# Interface changes in an antibody Fv against a LuxR-related regulator

This site on the LuxR C-terminal-related transcriptional regulator of *Nannocystis pusilla* posed a mixed chemical problem: covering nonpolar side chains scattered among charged ones, while satisfying the exposed backbone of a loop. All structures and binding outcomes here were computed rather than measured.

Target: MLTTRQREILVRVASGMAGKEIAGDLGIALKTVEFHKARISQQLGLRSRAAMTRYALEHGLAPLRKRD

Starting Fv: VH: EVKLVESGGGLVKPGGSLKLSCAASGFTFSDYRMSWVRQSPEKRLEWVAEVLPFSSLTYYPDTVTGRFTISRDNAKNILYLEMSSLRSEDTAMYYCTRQMIYLPSGSNLEYWGQGTLVTVSA VL: DILLTQSPASLSASVGETVTITCRASENVSKFLAWYQQKQGKSPQLLVYNANKLAEGVPSRFSGSGSDTQFSLKINTLQPEDFGTYYCQHKLVYPLTFGGGTKLEIK

The predicted pose of the binder on its target:
Amino acid sequence: MLTTRQREILVRVASGMAGKEIAGDLGIALKTVEFHKARISQQLGLRSRAAMTRYALEHGLAPLRKRD
Amino acid sequence: EVKLVESGGGLVKPGGSLKLSCAASGFTFSDYRMSWVRQSPEKRLEWVAEVLPFSSLTYYPDTVTGRFTISRDNAKNILYLEMSSLRSEDTAMYYCTRQMIYLPSGSNLEYWGQGTLVTVSA
Amino acid sequence: DILLTQSPASLSASVGETVTITCRASENVSKFLAWYQQKQGKSPQLLVYNANKLAEGVPSRFSGSGSDTQFSLKINTLQPEDFGTYYCQHKLVYPLTFGGGTKLEIK
């Protein structure tokens, strides 16, 4: 369902990373990160960070962080 | 066929160091969260490290933070655990684990290796 | 950290009996609880994930139930191969703690 890049971005969003942090961590442009976030939101109907975090948790992509 | 084969265990004195390896095959290694879980002689299980897919994001419990470092080499399909300042309570069987994720393909279940024994004794 | 308390710590039962093992969490873990079986001399094997979903290949005589803080693993019509140790683990938030285990022995 999700591409490898989309999973990488979703996991980082769910972990509380900002777009610039994600871009730096993945070695890609910020606008590319924002493009993928919009695609994830549109394709899966996930309209908030909380919804993306729950999706990641339910699909085994990442547990929650203790302070996030 | 999924395979996880741990190595690098052995006998070490308190204060010593070891580096464990886990050779992975039969799946797209970089797609999965990978963890180390240990089992004490009293048969207690403790999760001790995890690394997320495609990343340097790593997590540890307080019992090993600052002493253990998990890392992955996605090119070689190897998971590592570097252990330093070892104590007698670190004596355990150390298991490499692949965590379950939902993918459209099959064979995404959680998988455990056979383990490698670490003994910390004077 | 979220503490998982399993009970009983050990249990003796005969082939053909039905047994239930419990796992209580000190904080709400929603449905993010797994059950494992470990046979003597082997590594743990996943039985149940997300509280009530059977892992592939696990016989239907196993069932998981519960949510939030109270969880159970039920084994109907025990078979000789079911004796061993059972663990729960939560997957909600780091650290991903395990219960202390329940040893299931033949009577």

Antibody residues carry H: (heavy) or L: (light), and unprefixed residues belong to the target. Numbering is sequential along each chain. Each variant was compared with the parent sequence, the best design up to that point.

## H:Ser30Gly and H:Tyr102Leu

H:Ser30 in CDR-H1 had no stable contact, while H:Tyr102 in CDR-H3 lay against His59 and hydrogen-bonded to it backbone to backbone. Predicted affinity increased, and both changes were carried forward. Leucine kept the His59 interactions, and neighbouring H:Leu103 gained contacts with Tyr55, His59 and Leu61. The smaller side chain may have let the loop settle, although neither change was tested alone.

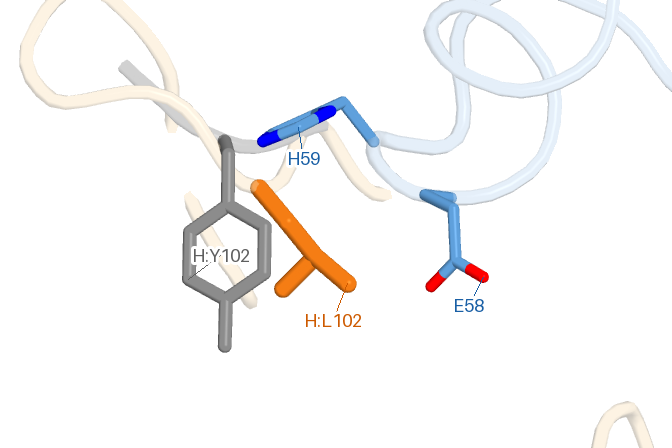
H:Tyr102Leu near Glu58 and His59, with the old side chain gray, the new one orange and target residues blue. Each close-up shows one of several predicted models, with close polar atoms joined by dashes; a bond that most other predictions lack is treated as absent in the text.

## H:Ile101Leu, H:Leu102Tyr and H:Pro104Asp

Within CDR-H3, H:Ile101 grazed His59 and Leu61, H:Leu102 held His59, and H:Pro104 had no regular partner. The variant ranked far worse, with no reliable binding mode. Losing proline's rigidity or adding a charge may have disturbed the loop.

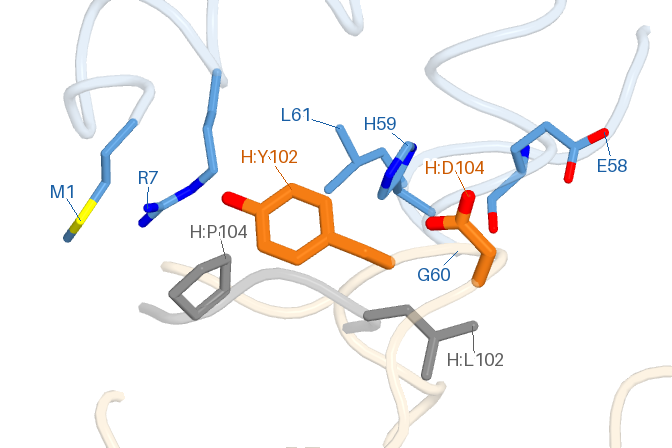
H:Leu102Tyr and H:Pro104Asp overlaid on the parent pose near Arg7, His59 and Leu61.

## H:Leu102Pro

Proline replaced the leucine whose backbone hydrogen-bonded to His59. Predicted binding was far weaker, and the Fv could not be placed confidently. Proline lacks an amide hydrogen and restricts the backbone, so it probably disrupted that pairing.

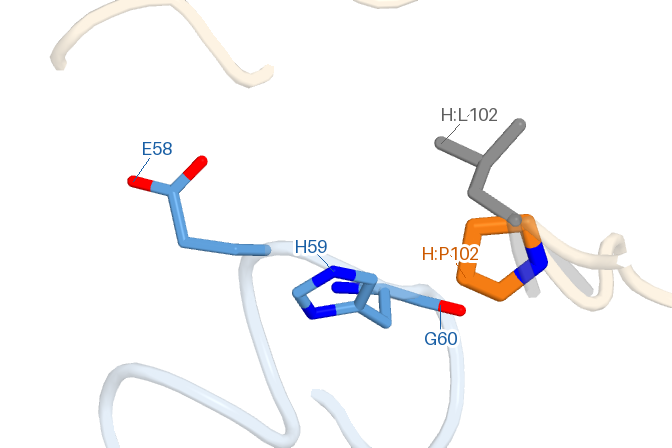
H:Leu102Pro overlaid on the parent pose beside Glu58, His59 and Gly60.

## H:Leu52Lys and H:Ser105Arg

H:Leu52 in CDR-H2 rested on Val11, and H:Ser105 in CDR-H3 hydrogen-bonded to Arg7. The variant scored far below the parent sequence and gave no dependable complex. Burying lysine against valine, or placing arginine beside arginine, could explain this.

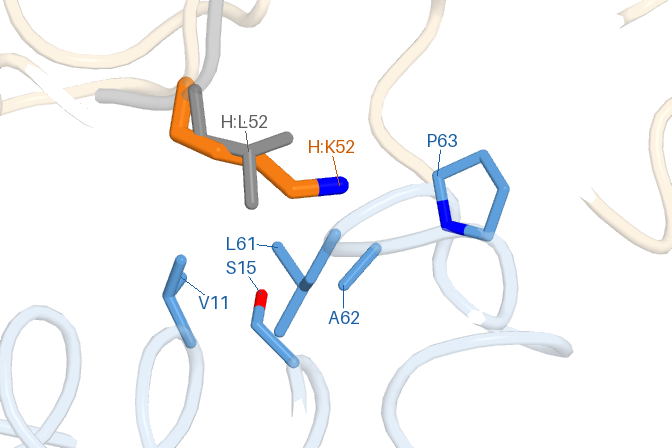
H:Leu52Lys near Val11, Leu61 and Ala62.

## H:Leu57Ile

The CDR-H2 leucine touching Met17 was exchanged for its isomer. Predicted affinity increased greatly, and the change joined the parent sequence. Isoleucine lay against Arg12 and Ser15 instead, while H:Pro53 gained contact with Leu61. Branching closer to the backbone probably fitted this helix surface better.

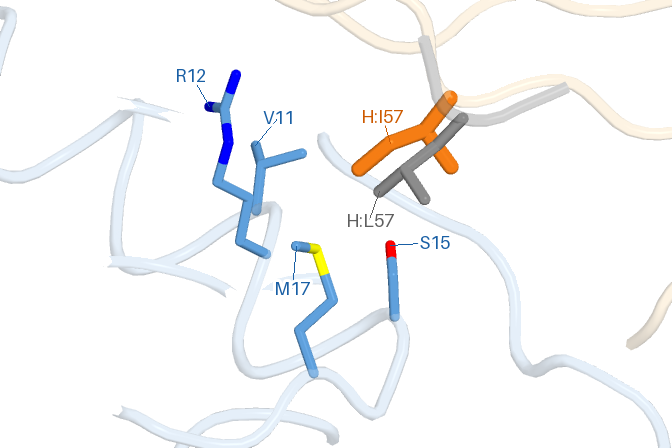
H:Leu57Ile near Arg12, Ser15 and Met17.

## L:Leu92Phe and L:Val93Met

In CDR-L3, L:Leu92 contacted Leu64 and paired with its backbone, while L:Val93 touched Leu64 and Arg65. The variant ranked far worse. Both new residues engaged Arg65 rather than Leu64, and the H:Arg33 contact with Pro63 was among those lost. The added bulk may have pushed the target loop out of register.

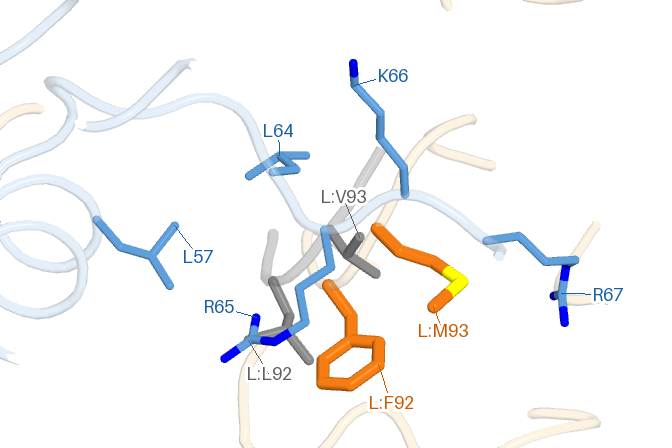
L:Leu92Phe and L:Val93Met near Leu57, Leu64 and Arg65.

## H:Ile101Glu, H:Leu102Pro and L:Val93Phe

H:Ile101 brushed His59 and Leu61, H:Leu102 paired with His59, and L:Val93 met Leu64 and Arg65. Predicted affinity decreased sharply, leaving the binding geometry uncertain. The proline had been enough to do this alone, so the other changes could not be judged.

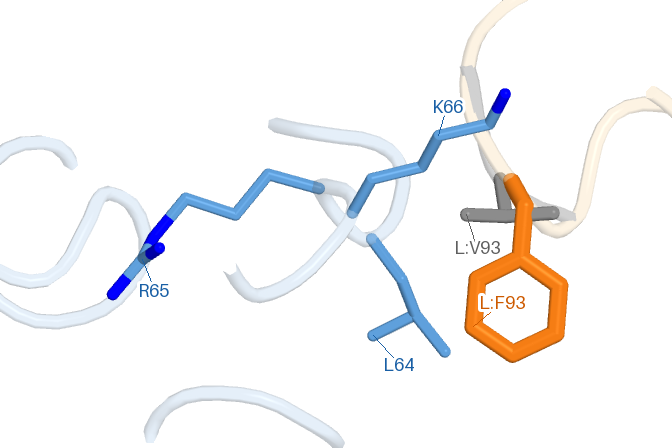
L:Val93Phe overlaid on the parent pose near Leu64, Arg65 and Lys66.

## H:Ser55Asp, H:Leu103Lys and L:Leu96Ile

H:Ser55 grazed Val11 and Arg12; H:Leu103 covered Tyr55, His59 and Leu61; L:Leu96 rested on Pro63. The variant scored far below the parent sequence, without a reliable pose. Lysine on a largely nonpolar patch was a plausible cause, though not an isolated one.

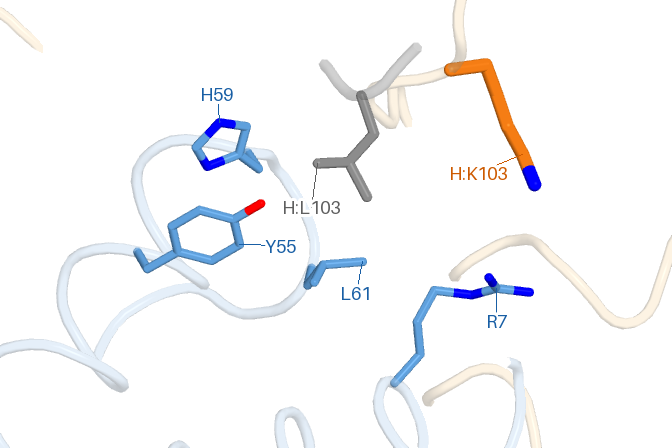
H:Leu103Lys overlaid on the parent pose near Tyr55, His59 and Leu61.

## H:Leu109Lys, L:Ser30Gln and L:Val93Met

Neither H:Leu109 in CDR-H3 nor L:Ser30 in CDR-L1 had a lasting contact, whereas L:Val93 touched Leu64 and Arg65. Predicted binding was stronger, and all three changes were kept. L:Gln30 hydrogen-bonded to Arg54, L:Met93 lay against Leu64, and H:Lys109 had no partner. Glutamine's longer reach may have helped, but the contributions could not be separated.

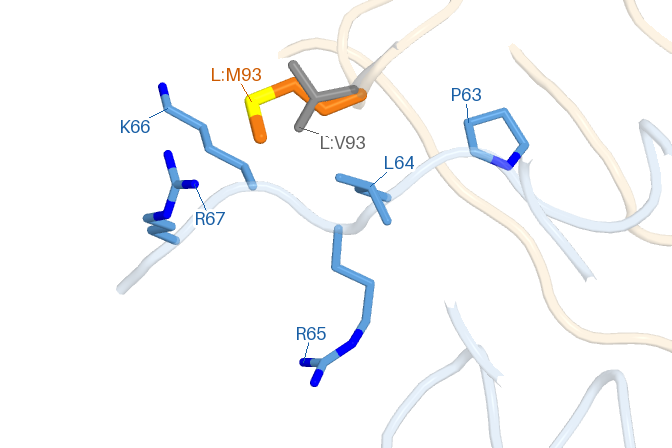
L:Val93Met near Pro63, Leu64 and Arg65.

## H:Leu103Ile

Isoleucine replaced the leucine covering Tyr55, His59 and Leu61. The variant ranked about level with the parent sequence and was not adopted. It kept His59 and Leu61 but lost Tyr55, a loss perhaps offset by a hydrogen bond gained between H:Ser105 and Arg7.

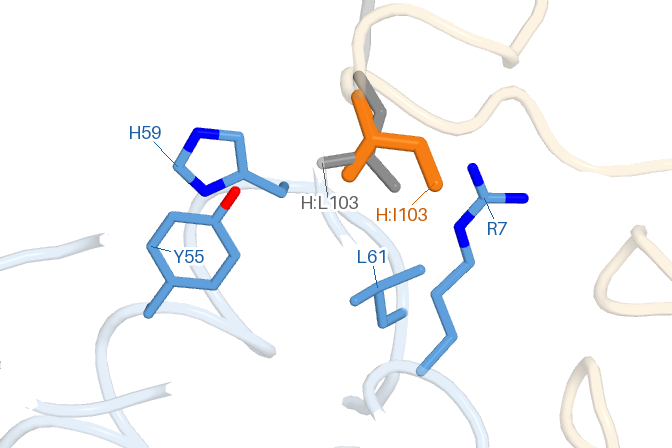
H:Leu103Ile near Arg7, Tyr55, His59 and Leu61.

## H:Pro53Asn, H:Leu102Met and H:Ser105Ala

H:Pro53 contacted Leu61, H:Leu102 held His59, and H:Ser105 lightly touched Met1 and Arg7. Predicted affinity decreased. Methionine preserved the His59 interactions, but asparagine only skimmed Arg7, Val11 and Leu61, and alanine had no stable contact. Looser packing around Leu61 may have contributed.

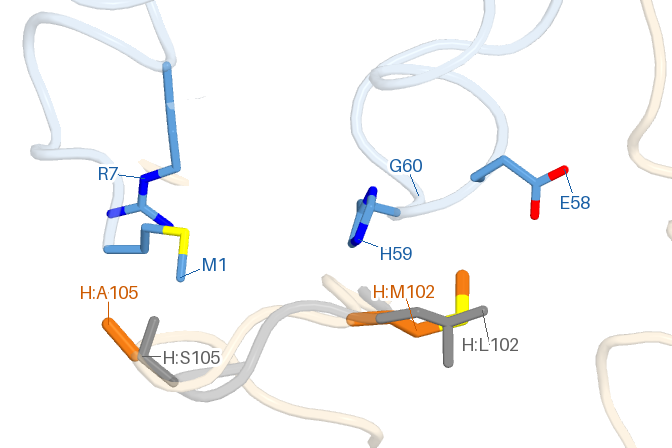
H:Leu102Met and H:Ser105Ala near Met1, Arg7 and His59.

## H:Phe54Tyr, L:Phe32Leu and L:Pro95Arg

H:Phe54 lay across Arg7 and Glu8, its backbone bonded to Arg12; L:Phe32 covered Leu57 and Glu58; L:Pro95 grazed Lys66. The variant ranked far worse, and no convincing complex emerged. Arginine may have reshaped CDR-L3 or repelled Lys66, though either phenylalanine replacement could also have mattered.

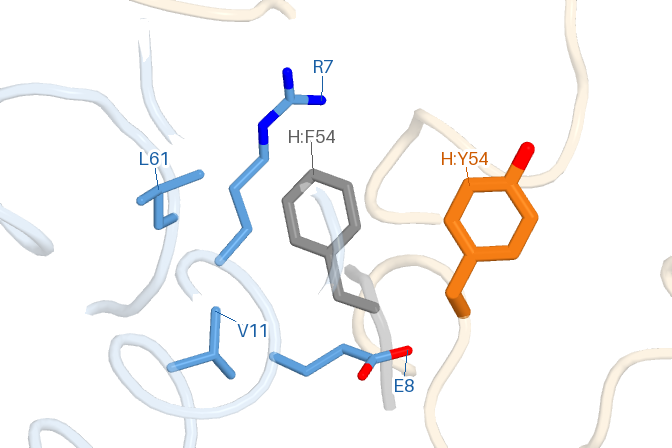
H:Phe54Tyr overlaid on the parent pose near Arg7, Glu8 and Val11.

## H:Pro104Leu and L:Leu92Phe

H:Pro104 lacked a steady partner, while L:Leu92 engaged Leu64 through packing and backbone pairing. Predicted binding was much weaker. H:Leu104 gained no contact, and L:Phe92 again moved to Arg65 as H:Arg33 lost Pro63. This recurring rearrangement suggested that phenylalanine was responsible.

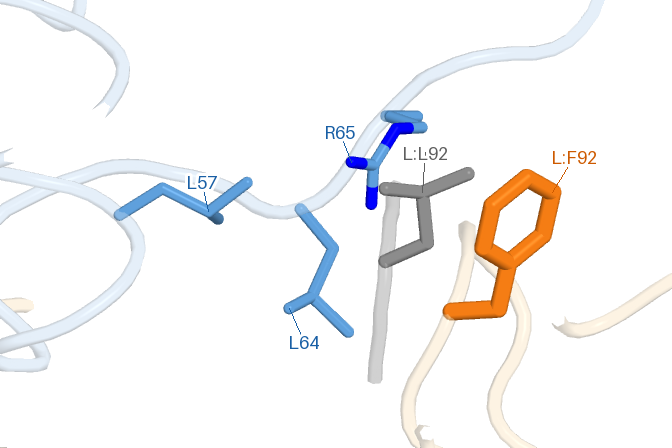
L:Leu92Phe near Leu57, Leu64 and Arg65.

## H:Glu50Ile, H:Pro53Leu and H:Tyr59Trp

In CDR-H2, H:Glu50 brushed Pro63, H:Pro53 met Leu61, and H:Tyr59 rested on Arg65. The variant scored far below the parent sequence. The pose shifted: tryptophan spanned Leu64 to Arg67, H:Leu53 moved to Glu8 and Arg12, and H:Arg33 lost Gly60 and Pro63. The larger side chains apparently gained contacts at the expense of established ones.

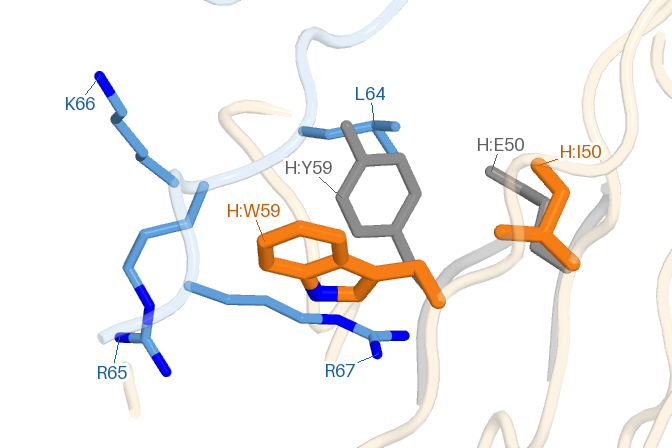
H:Tyr59Trp and H:Glu50Ile near Leu64 to Arg67, with the parent Fv overlaid on the new pose.

## L:Val29Ile and L:Leu92Phe

L:Val29 in CDR-L1 had no persistent contact, and L:Leu92 was paired with Leu64. Predicted affinity decreased steeply. Here phenylalanine kept the Leu64 interactions and added Leu57, but H:Pro53 and H:Ile101 lost Leu61, and H:Ile57 lost Arg12. Slipping to Arg65 therefore could not explain every L:Phe92 result; the ring may instead have strained heavy-chain packing in each case.

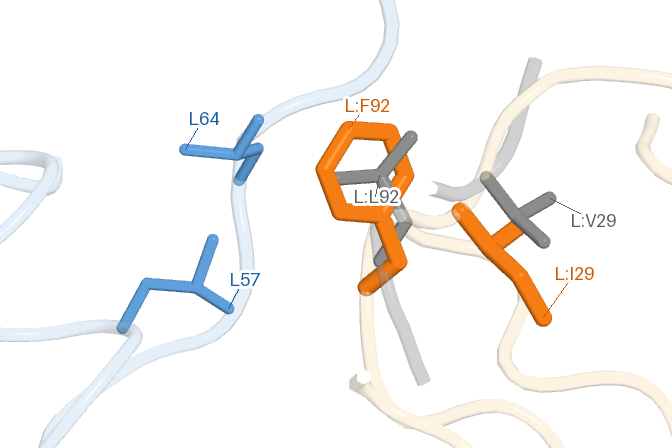
L:Leu92Phe and L:Val29Ile with Leu57 and Leu64.

## H:Phe54Ile, H:Ile57Phe and H:Leu102Ile

H:Phe54 engaged Arg7, Glu8 and Arg12, H:Ile57 touched Arg12 and Ser15, and H:Leu102 held His59. The variant ranked far worse. In a shifted pose, H:Ile102 retained His59, but H:Ile54 lost contact and H:Phe57 moved to Met17, suggesting that CDR-H2 no longer fitted the helix.

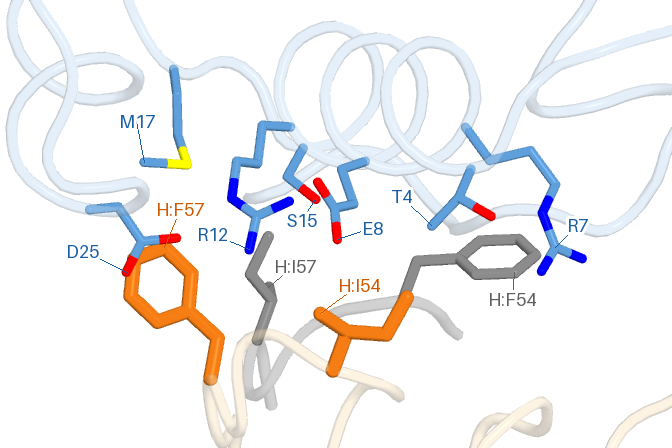
H:Phe54Ile and H:Ile57Phe near Arg7, Glu8, Arg12 and Met17.

## L:Gln30Trp and L:Tyr94Gln

L:Gln30 hydrogen-bonded to Arg54, while L:Tyr94 lay against Pro63 and paired with the Leu64 backbone. Predicted binding was far weaker, with no trustworthy placement. Aromatic rings pack favorably against proline, so losing tyrosine may have mattered, as may losing the Arg54 bond.

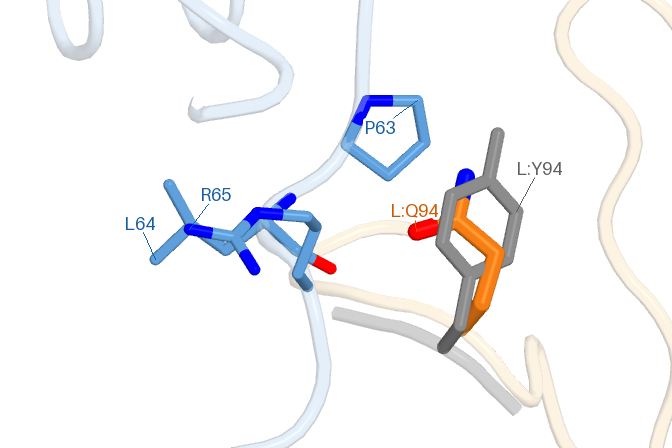
L:Tyr94Gln overlaid on the parent pose near Pro63, Leu64 and Arg65.

## H:Ile101Lys and L:Tyr94Gly

H:Ile101 rested on Leu61, and L:Tyr94 engaged Pro63 and Leu64. The variant scored far below the parent sequence, and its pose was unresolved. Lysine probably suited Leu61 poorly, while glycine removed the ring and may have loosened CDR-L3.

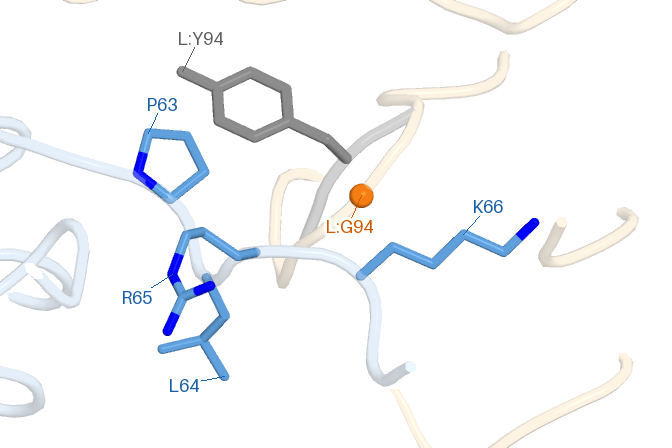
L:Tyr94Gly overlaid on the parent pose near Pro63 and Leu64.

## Final design and preferences of the site

The best design combined H:Ser30Gly, H:Leu57Ile, H:Tyr102Leu, H:Leu109Lys, L:Ser30Gln and L:Val93Met. It ranked far better than the starting Fv, and its interface was predicted with confidence.

Final Fv: VH: EVKLVESGGGLVKPGGSLKLSCAASGFTFGDYRMSWVRQSPEKRLEWVAEVLPFSSITYYPDTVTGRFTISRDNAKNILYLEMSSLRSEDTAMYYCTRQMILLPSGSNKEYWGQGTLVTVSA VL: DILLTQSPASLSASVGETVTITCRASENVQKFLAWYQQKQGKSPQLLVYNANKLAEGVPSRFSGSGSDTQFSLKINTLQPEDFGTYYCQHKLMYPLTFGGGTKLEIK

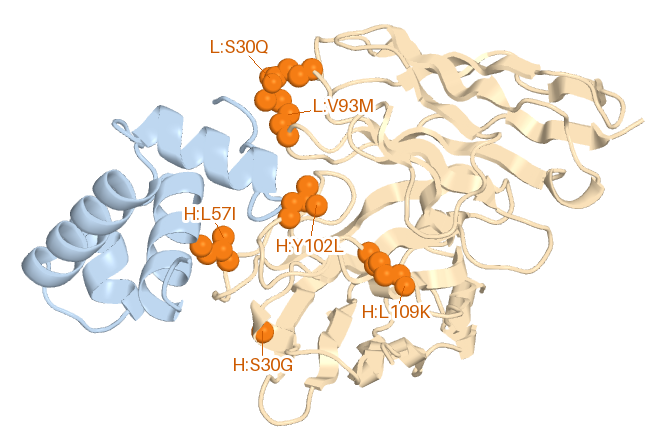
The final complex, with the target pale blue, the Fv pale orange and changed side chains as orange spheres.

The predictions favored closely fitted nonpolar side chains around backbone hydrogen bonds, from H:Leu102 to His59 and from L:Leu92 and L:Tyr94 to Leu64. Along the helix from Arg7 to Ser15, they favored aliphatic H:Leu52, aromatic H:Phe54 and β-branched H:Ile57, the only gain traced to a single change. Leu61 was covered by H:Pro53, H:Ile101 and either leucine or isoleucine at H:103, and Pro63 by L:Tyr94, L:Leu96 and H:Arg33, which also bonded to the Gly60 backbone. L:Phe32 covered Leu57 and Glu58, while polar L:Gln30 and acidic L:Asp1 met Arg54 and Lys66.

The predictions most directly disfavored proline at H:102. Evidence from combined changes also argued against charges at H:52, H:101 and H:103, phenylalanine at L:92, bulkier CDR-H2 residues, and loss of the rings at H:54 and L:94.